The target was a CoA-binding domain-containing protein from the TACK group of archaea, possibly one domain of a larger chain. Its site was a broad, largely hydrophobic surface of helices, strands and loops, edged with polar and charged residues. An 80-residue minibinder lay across it with two helices.

Target sequence: MVEVGKVAEDLRPFFEPSSIAVVGASRHVNKAGHVIFKNLAENKRKGLLRAELYPVNPKAKSILGFDCYPSLRRVPGPVELVVIVVPARLVPEIMRDAARKEARAIIIISPGFSEVGNHELEAAVVRIGRDAGMRILGPNCVGVFDP

Starting binder: QSYLRFDKKRWSARGRSILNLFDNIEEDLEKIANLKDDDDGDEDKEDKKEYKKEAKSMLKDVKKQYKAMEREFEALLKAQ

Predicted complex (target, then binder):
């Protein structure tokens, strides 16, 4: 049985992050990256989210009133939670950047992993997270709670 | 040391806020996935098909992620 305090600290970056980057955020209302970032931005404006919030997209200078950064490495300051919505083939590099930023938690919403036969890509993503001590939610929920 | 200072009320409120965020994201993705084709000559018709396909694909993952987070959050609260 895992101690409750240890489980809470492992999960805290998903539920109480101090800073969030959305890699693949978008200004286009019909893109998933827009939906995700918009909901975070609205919660922040309502005072329901206290985290610093950083959209990441090389194709935009600002998104919904937030300065947009061309890469995770260019985000000023620490990033505790990284939400990834870019194509699956790009996810490992984003994970390495997240490790350099000392992120604690990763949420991968991008499709294109084992559900389409890319088992090696999915395994690589899990391995990067494990080696850097980052907890991952997705893809397909594999590896999130596996030590 | 910090894992010994779990605050159930604080976690319950913040955890519900995050789960509600995923609910809202799922709801908005469902709206995109169910976009109706406009009649006659909509110049965004091919783009709309692409957005619908993307949303449908991501919805499968978002629903799984929501359930996984909900299960872990509830288990954490019950362990208190």

Every structure and change in binding described here was predicted by a computational model, and none was measured. Mutations always refer to the binder.

## Round 1: E54F

E54F, in helix 2, made the modelled interaction weaker and was dropped. The glutamate had only grazed the target's Lys31 and Ala32. The phenylalanine variant could not be placed with confidence, so its contacts offer no explanation.

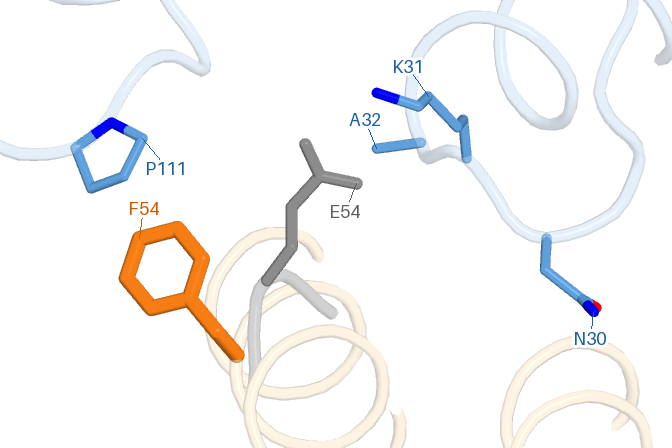
E54F, laid onto the earlier design's pose near target Asn30, Lys31, Ala32 and Pro111, with the old side chain gray, the new one orange and target residues blue. Dashes in these pictures mark polar contacts in a single prediction; the text goes by what most predictions agree on, which may be fewer bonds.

## Round 2: E72L

With E72L, also in helix 2, the modelled interaction got stronger, and this design became the running best. The glutamate had rested against the target's Phe145; leucine kept that contact and reached Leu11 and Val144. Burying a charge costs it favorable contact with water, so a nonpolar side chain probably suited this greasy patch better.

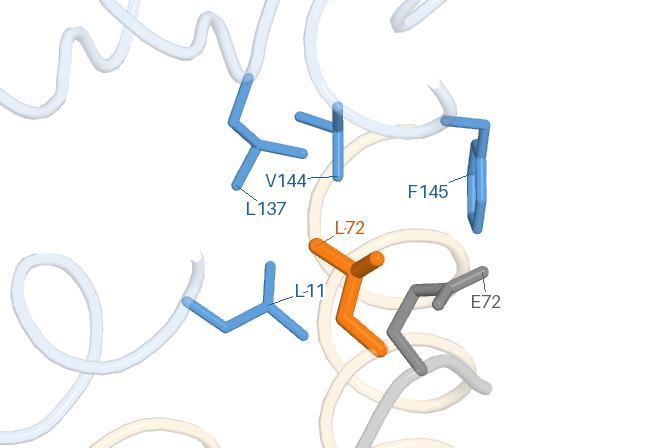
E72L beside target Leu11, Leu137, Val144 and Phe145.

## Round 3: L4E and D61I

Together, L4E and D61I made the modelled interaction far stronger, and both were carried forward. Loop position 4 went from no steady contact to brushing the target's Gly5. In helix 2, the aspartate had sat near the target's Glu115, a like charge, whereas isoleucine packed against Ile109, Pro111 and Pro139. Trading repulsion for hydrophobic packing is a plausible explanation, though neither mutation was tested alone.

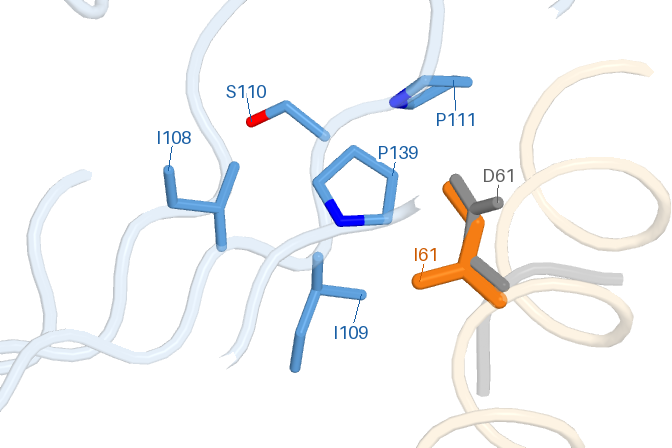
D61I beside the target's Ile108 to Pro111 stretch and Pro139.

## Round 4: W11F and L21W

The modelled interaction strengthened with W11F and L21W, both in helix 1, giving a new running best. Position 11 kept the target's Phe15 and exchanged Ala8 and Arg12 for Glu16. At position 21, leucine had touched only the target's Asn39; tryptophan added Ile36, Leu40, Val83 and Ile107, and hydrogen-bonded to the Ile36 backbone. Its large ring and NH donor may have filled this area better, but the gain belongs to the pair.

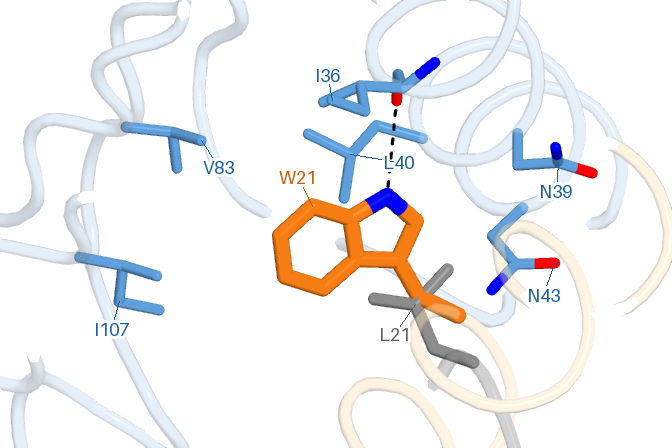
L21W among target Ile36, Asn39, Leu40, Asn43, Val83 and Ile107.

## Round 5: A79M

A79M left the modelled interaction about the same and was not kept. At the end of helix 2, alanine had touched the target's Val4, and methionine also reached Val7. Extra contact at this edge apparently mattered little.

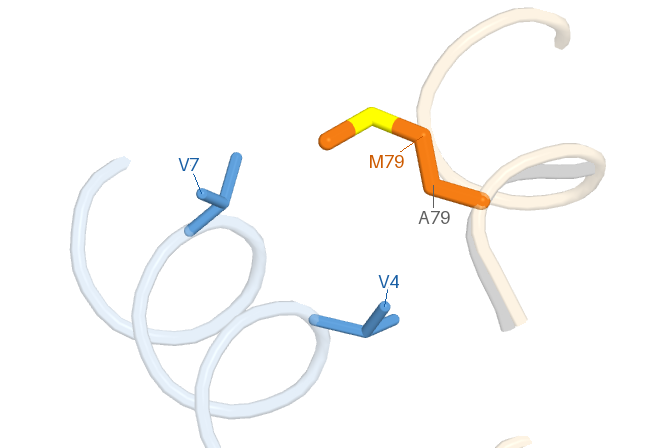
A79M next to target Val4 and Val7.

## Round 6: I18M and L29F

Combining I18M and L29F in helix 1 hardly changed the modelled interaction, so the running best stood. Methionine extended from the target's Phe15 to Ile20 and Leu40, and phenylalanine from Ala32 to Val35 and Ile36. However, the binder's Leu35 and Val62 lost their contacts, perhaps offsetting the additions.

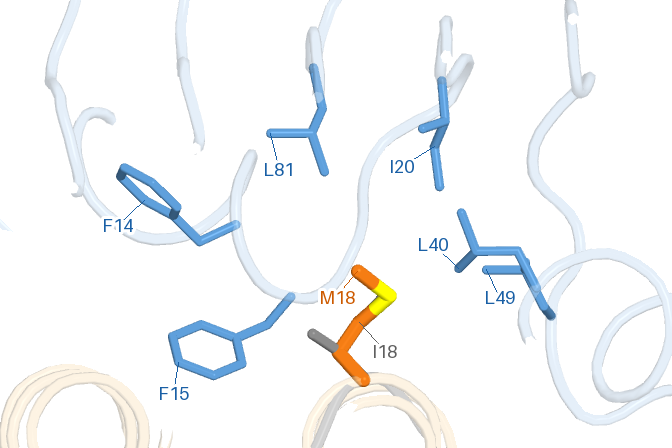
I18M near target Phe14, Phe15, Ile20, Leu40, Leu49 and Leu81.

## Round 7: L35M and F73H

L35M and F73H had little effect on the modelled interaction and were set aside. Loop position 35 still touched the target's Asn30, and position 73 in helix 2 still met Phe15. Each replacement seemed able to do its predecessor's job.

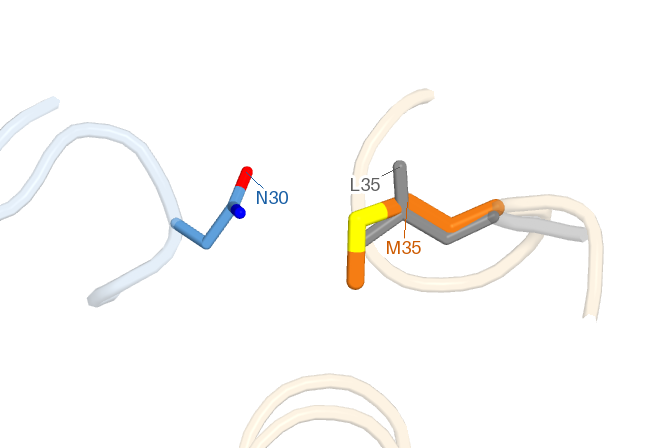
L35M beside target Asn30.

## Round 8: I32Y and M58I

The modelled interaction got weaker with I32Y and M58I, and both were discarded. In helix 1, position 32 moved from the target's Asn30 to Val35. In helix 2, methionine had spanned Ala32, Ile109 and Pro111, but the shorter, branched isoleucine reached only Pro111. The binder's Leu29 and Leu35 also lost their packing, and its Tyr51 a hydrogen bond. Either mutation could have disturbed the fit.

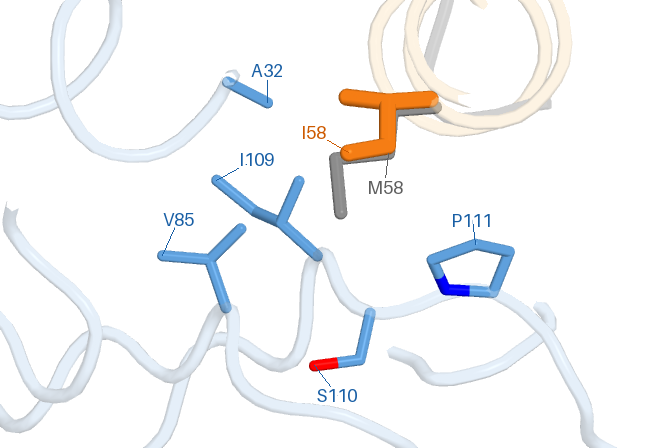
M58I near target Ala32, Val85, Ile109, Ser110 and Pro111.

## Round 9: I18M and Q65I

I18M with Q65I left the modelled interaction essentially unchanged, and neither was retained. Methionine kept the target's Phe15 and added Pro17. In helix 2, glutamine had hydrogen-bonded to the backbone of the target's Ile108 and Leu137; isoleucine instead packed against Ile107, Ile109, Leu137 and Gly138. The new packing may have compensated for the lost bonds.

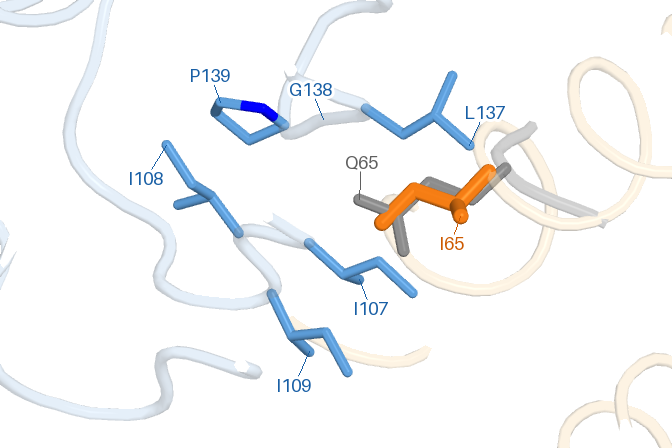
Q65I beside target Ile107 to Ile109 and Leu137 to Pro139.

## Round 10: R14P

After R14P, in helix 1, the modelled interaction was much as before, and the running best stayed. Proline kept the contact with the target's Glu16 and removed a like charge near Arg50, but the binder's Phe11 lost its packing. Proline tends to distort helices, which may have cancelled any electrostatic relief.

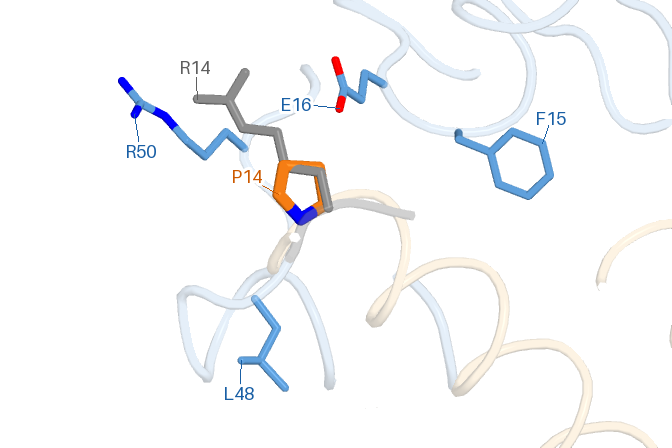
R14P near target Phe15, Glu16, Leu48 and Arg50.

## Round 11: S17T and Q65I

S17T and Q65I brought no clear change in the modelled interaction and were dropped. In helix 1, serine had hydrogen-bonded with the target's Asn43 and Leu48; threonine merely packed against them. Isoleucine again gave up glutamine's backbone bonds, touching Ile107, Leu137 and Gly138. These hydrogen bonds appeared replaceable.

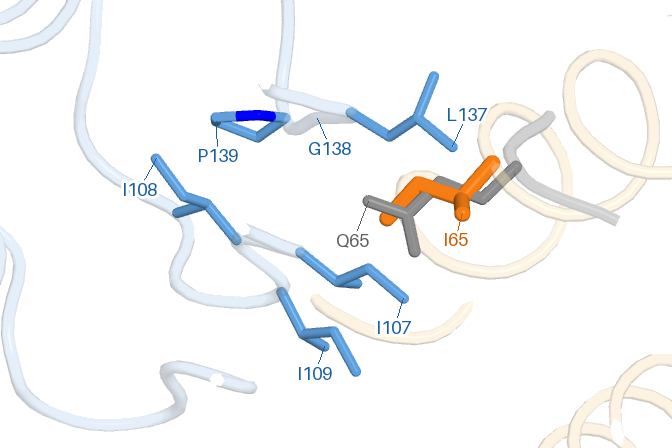
Q65I alongside target Ile107 to Ile109 and Leu137 to Pro139.

## Round 12: R14H and A79S

The modelled interaction held steady with R14H and A79S, which were not adopted. Histidine packed against the target's Glu16 and Arg50 without arginine's like-charge pairing, while serine loosened the contact with Val4. As in round 10, removing that positive charge brought no evident gain.

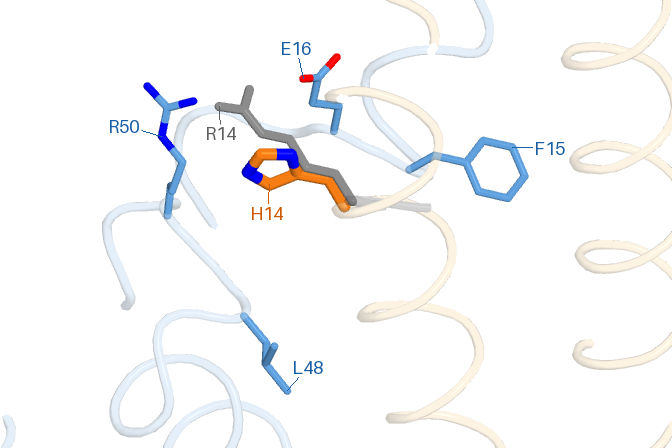
R14H near target Phe15, Glu16, Leu48 and Arg50.

## Round 13: I25M and I61V

I25M and I61V made little difference to the modelled interaction, leaving the running best in place. In helix 1, position 25 kept the target's Ile36 and traded Val35 and Asn39 for Ile109. Valine at 61 preserved isoleucine's contacts with Ile109, Pro111 and Pro139, suggesting that a smaller branched side chain sufficed.

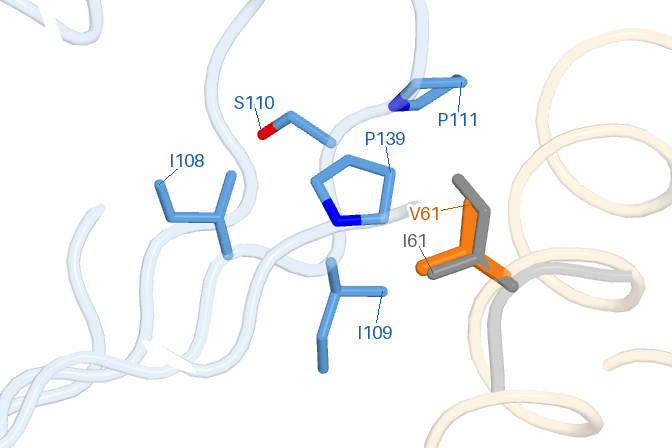
I61V beside target Ile108 to Pro111 and Pro139.

## Round 14: F22Y and A68L

With F22Y and A68L, the modelled interaction stayed about level, and the pair was set aside. In helix 1, phenylalanine had packed against the target's Ile107, which the more polar tyrosine only skimmed. In helix 2, leucine firmed up alanine's faint contact with Leu137. The effects may have balanced, or both been small.

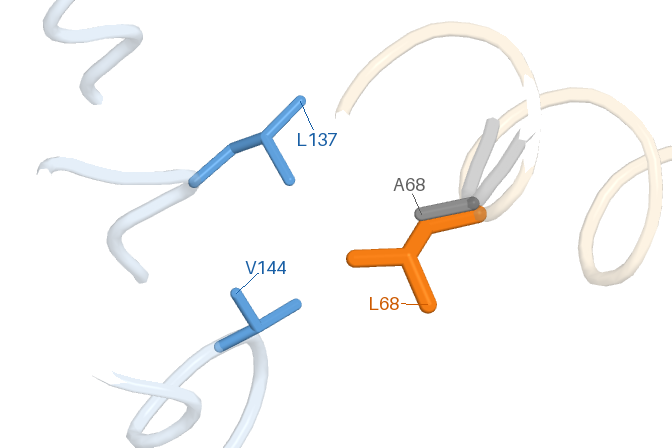
A68L next to target Leu137 and Val144.

## Round 15: I61V and A68E

I61V and A68E neither strengthened nor weakened the modelled interaction appreciably, and were not kept. Valine again matched isoleucine's contacts. Glutamate at 68 reached beyond the target's Leu137 to Val142 and Phe145, and the binder's Glu54 gained a salt bridge with Lys31. The contacts do not explain why these additions brought no benefit.

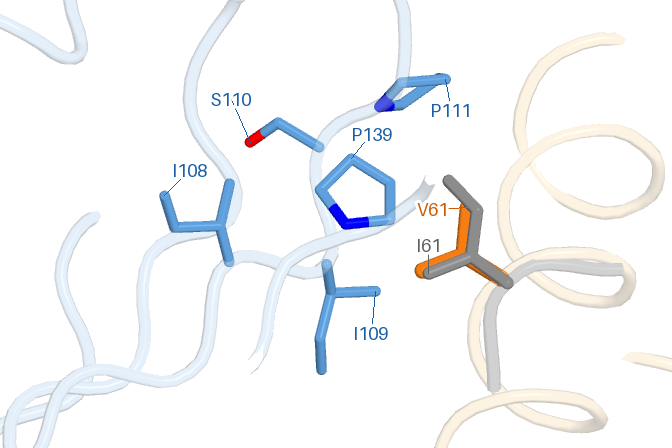
I61V alongside target Ile108 to Pro111 and Pro139.

## Round 16: F73Y and Q80K

The modelled interaction was about the same after F73Y and Q80K, so the running best remained. Tyrosine met the target's Phe15 as phenylalanine and histidine had, suggesting that various rings fit there. The terminal residue only grazed Val4, before and after.

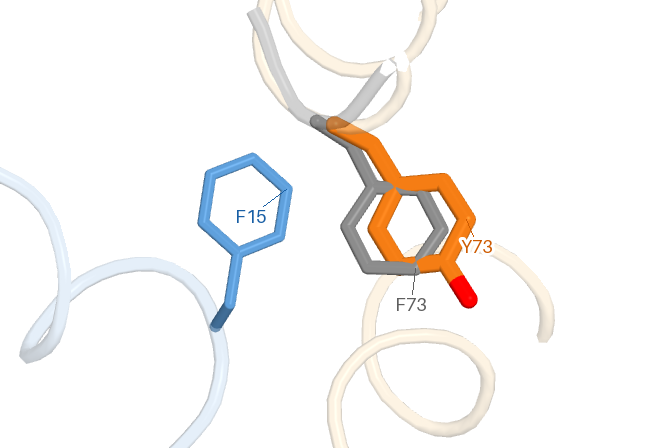
F73Y beside target Phe15.

## Round 17: R10Y and Y51V

R10Y and Y51V weakened the modelled interaction and were discarded. In helix 1, position 10 lost its salt bridge with the target's Glu16 and made no steady contact. In helix 2, tyrosine had hydrogen-bonded to His28 and packed against His28, Asn30 and Lys31; valine kept only Asn30. The binder's Glu54 also lost its hold on Ala32. Both ends of the interface suffered, so neither mutation can be singled out.

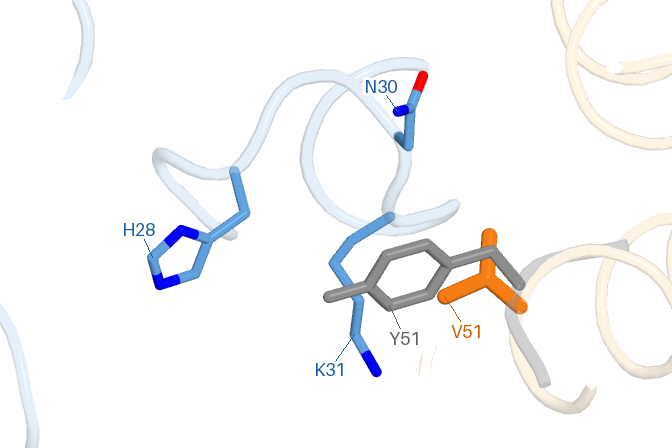
Y51V near target His28, Asn30 and Lys31.

## What the target wants

The best design overall came from round 4 and carried L4E, W11F, L21W, D61I and E72L. Its modelled interaction was far stronger than the starting binder's, with a confidently predicted interface.

Final binder: QSYERFDKKRFSARGRSILNWFDNIEEDLEKIANLKDDDDGDEDKEDKKEYKKEAKSMLKIVKKQYKAMERLFEALLKAQ

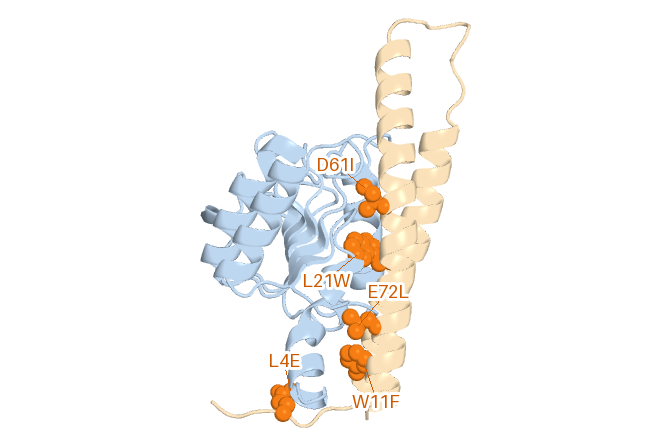
The final complex, with the target pale blue, the binder pale orange and side chains that differ from the start as orange spheres.

The predictions favor nonpolar side chains across the target's hydrophobic surface. Binder position 72 preferred leucine near the target's Phe145, the only gain traced to a single mutation. With the caveat that they arose in pairs, the results also favor isoleucine or valine at 61, against the target's Ile109, Pro111 and Pro139, and tryptophan at 21, against its Ile36, Leu40, Val83 and Ile107. The binder's Phe11, Ile18, Met69, Phe73 and Leu76 covered the target's Phe15, though positions 18 and 73 tolerated similar side chains.

The predictions also favor keeping the binder's Arg10 for its salt bridge, Tyr51 for its ring and hydroxyl, and Ile32 and the long, flexible Met58 for packing, although these too were changed only in pairs. Position 65 accepted either hydrogen bonding or hydrophobic packing. They argue against acidic residues at 72 and probably 61 and, less certainly, phenylalanine at 54. Simply adding contacts, as at 18, 29, 68 and 79, brought no predicted gain.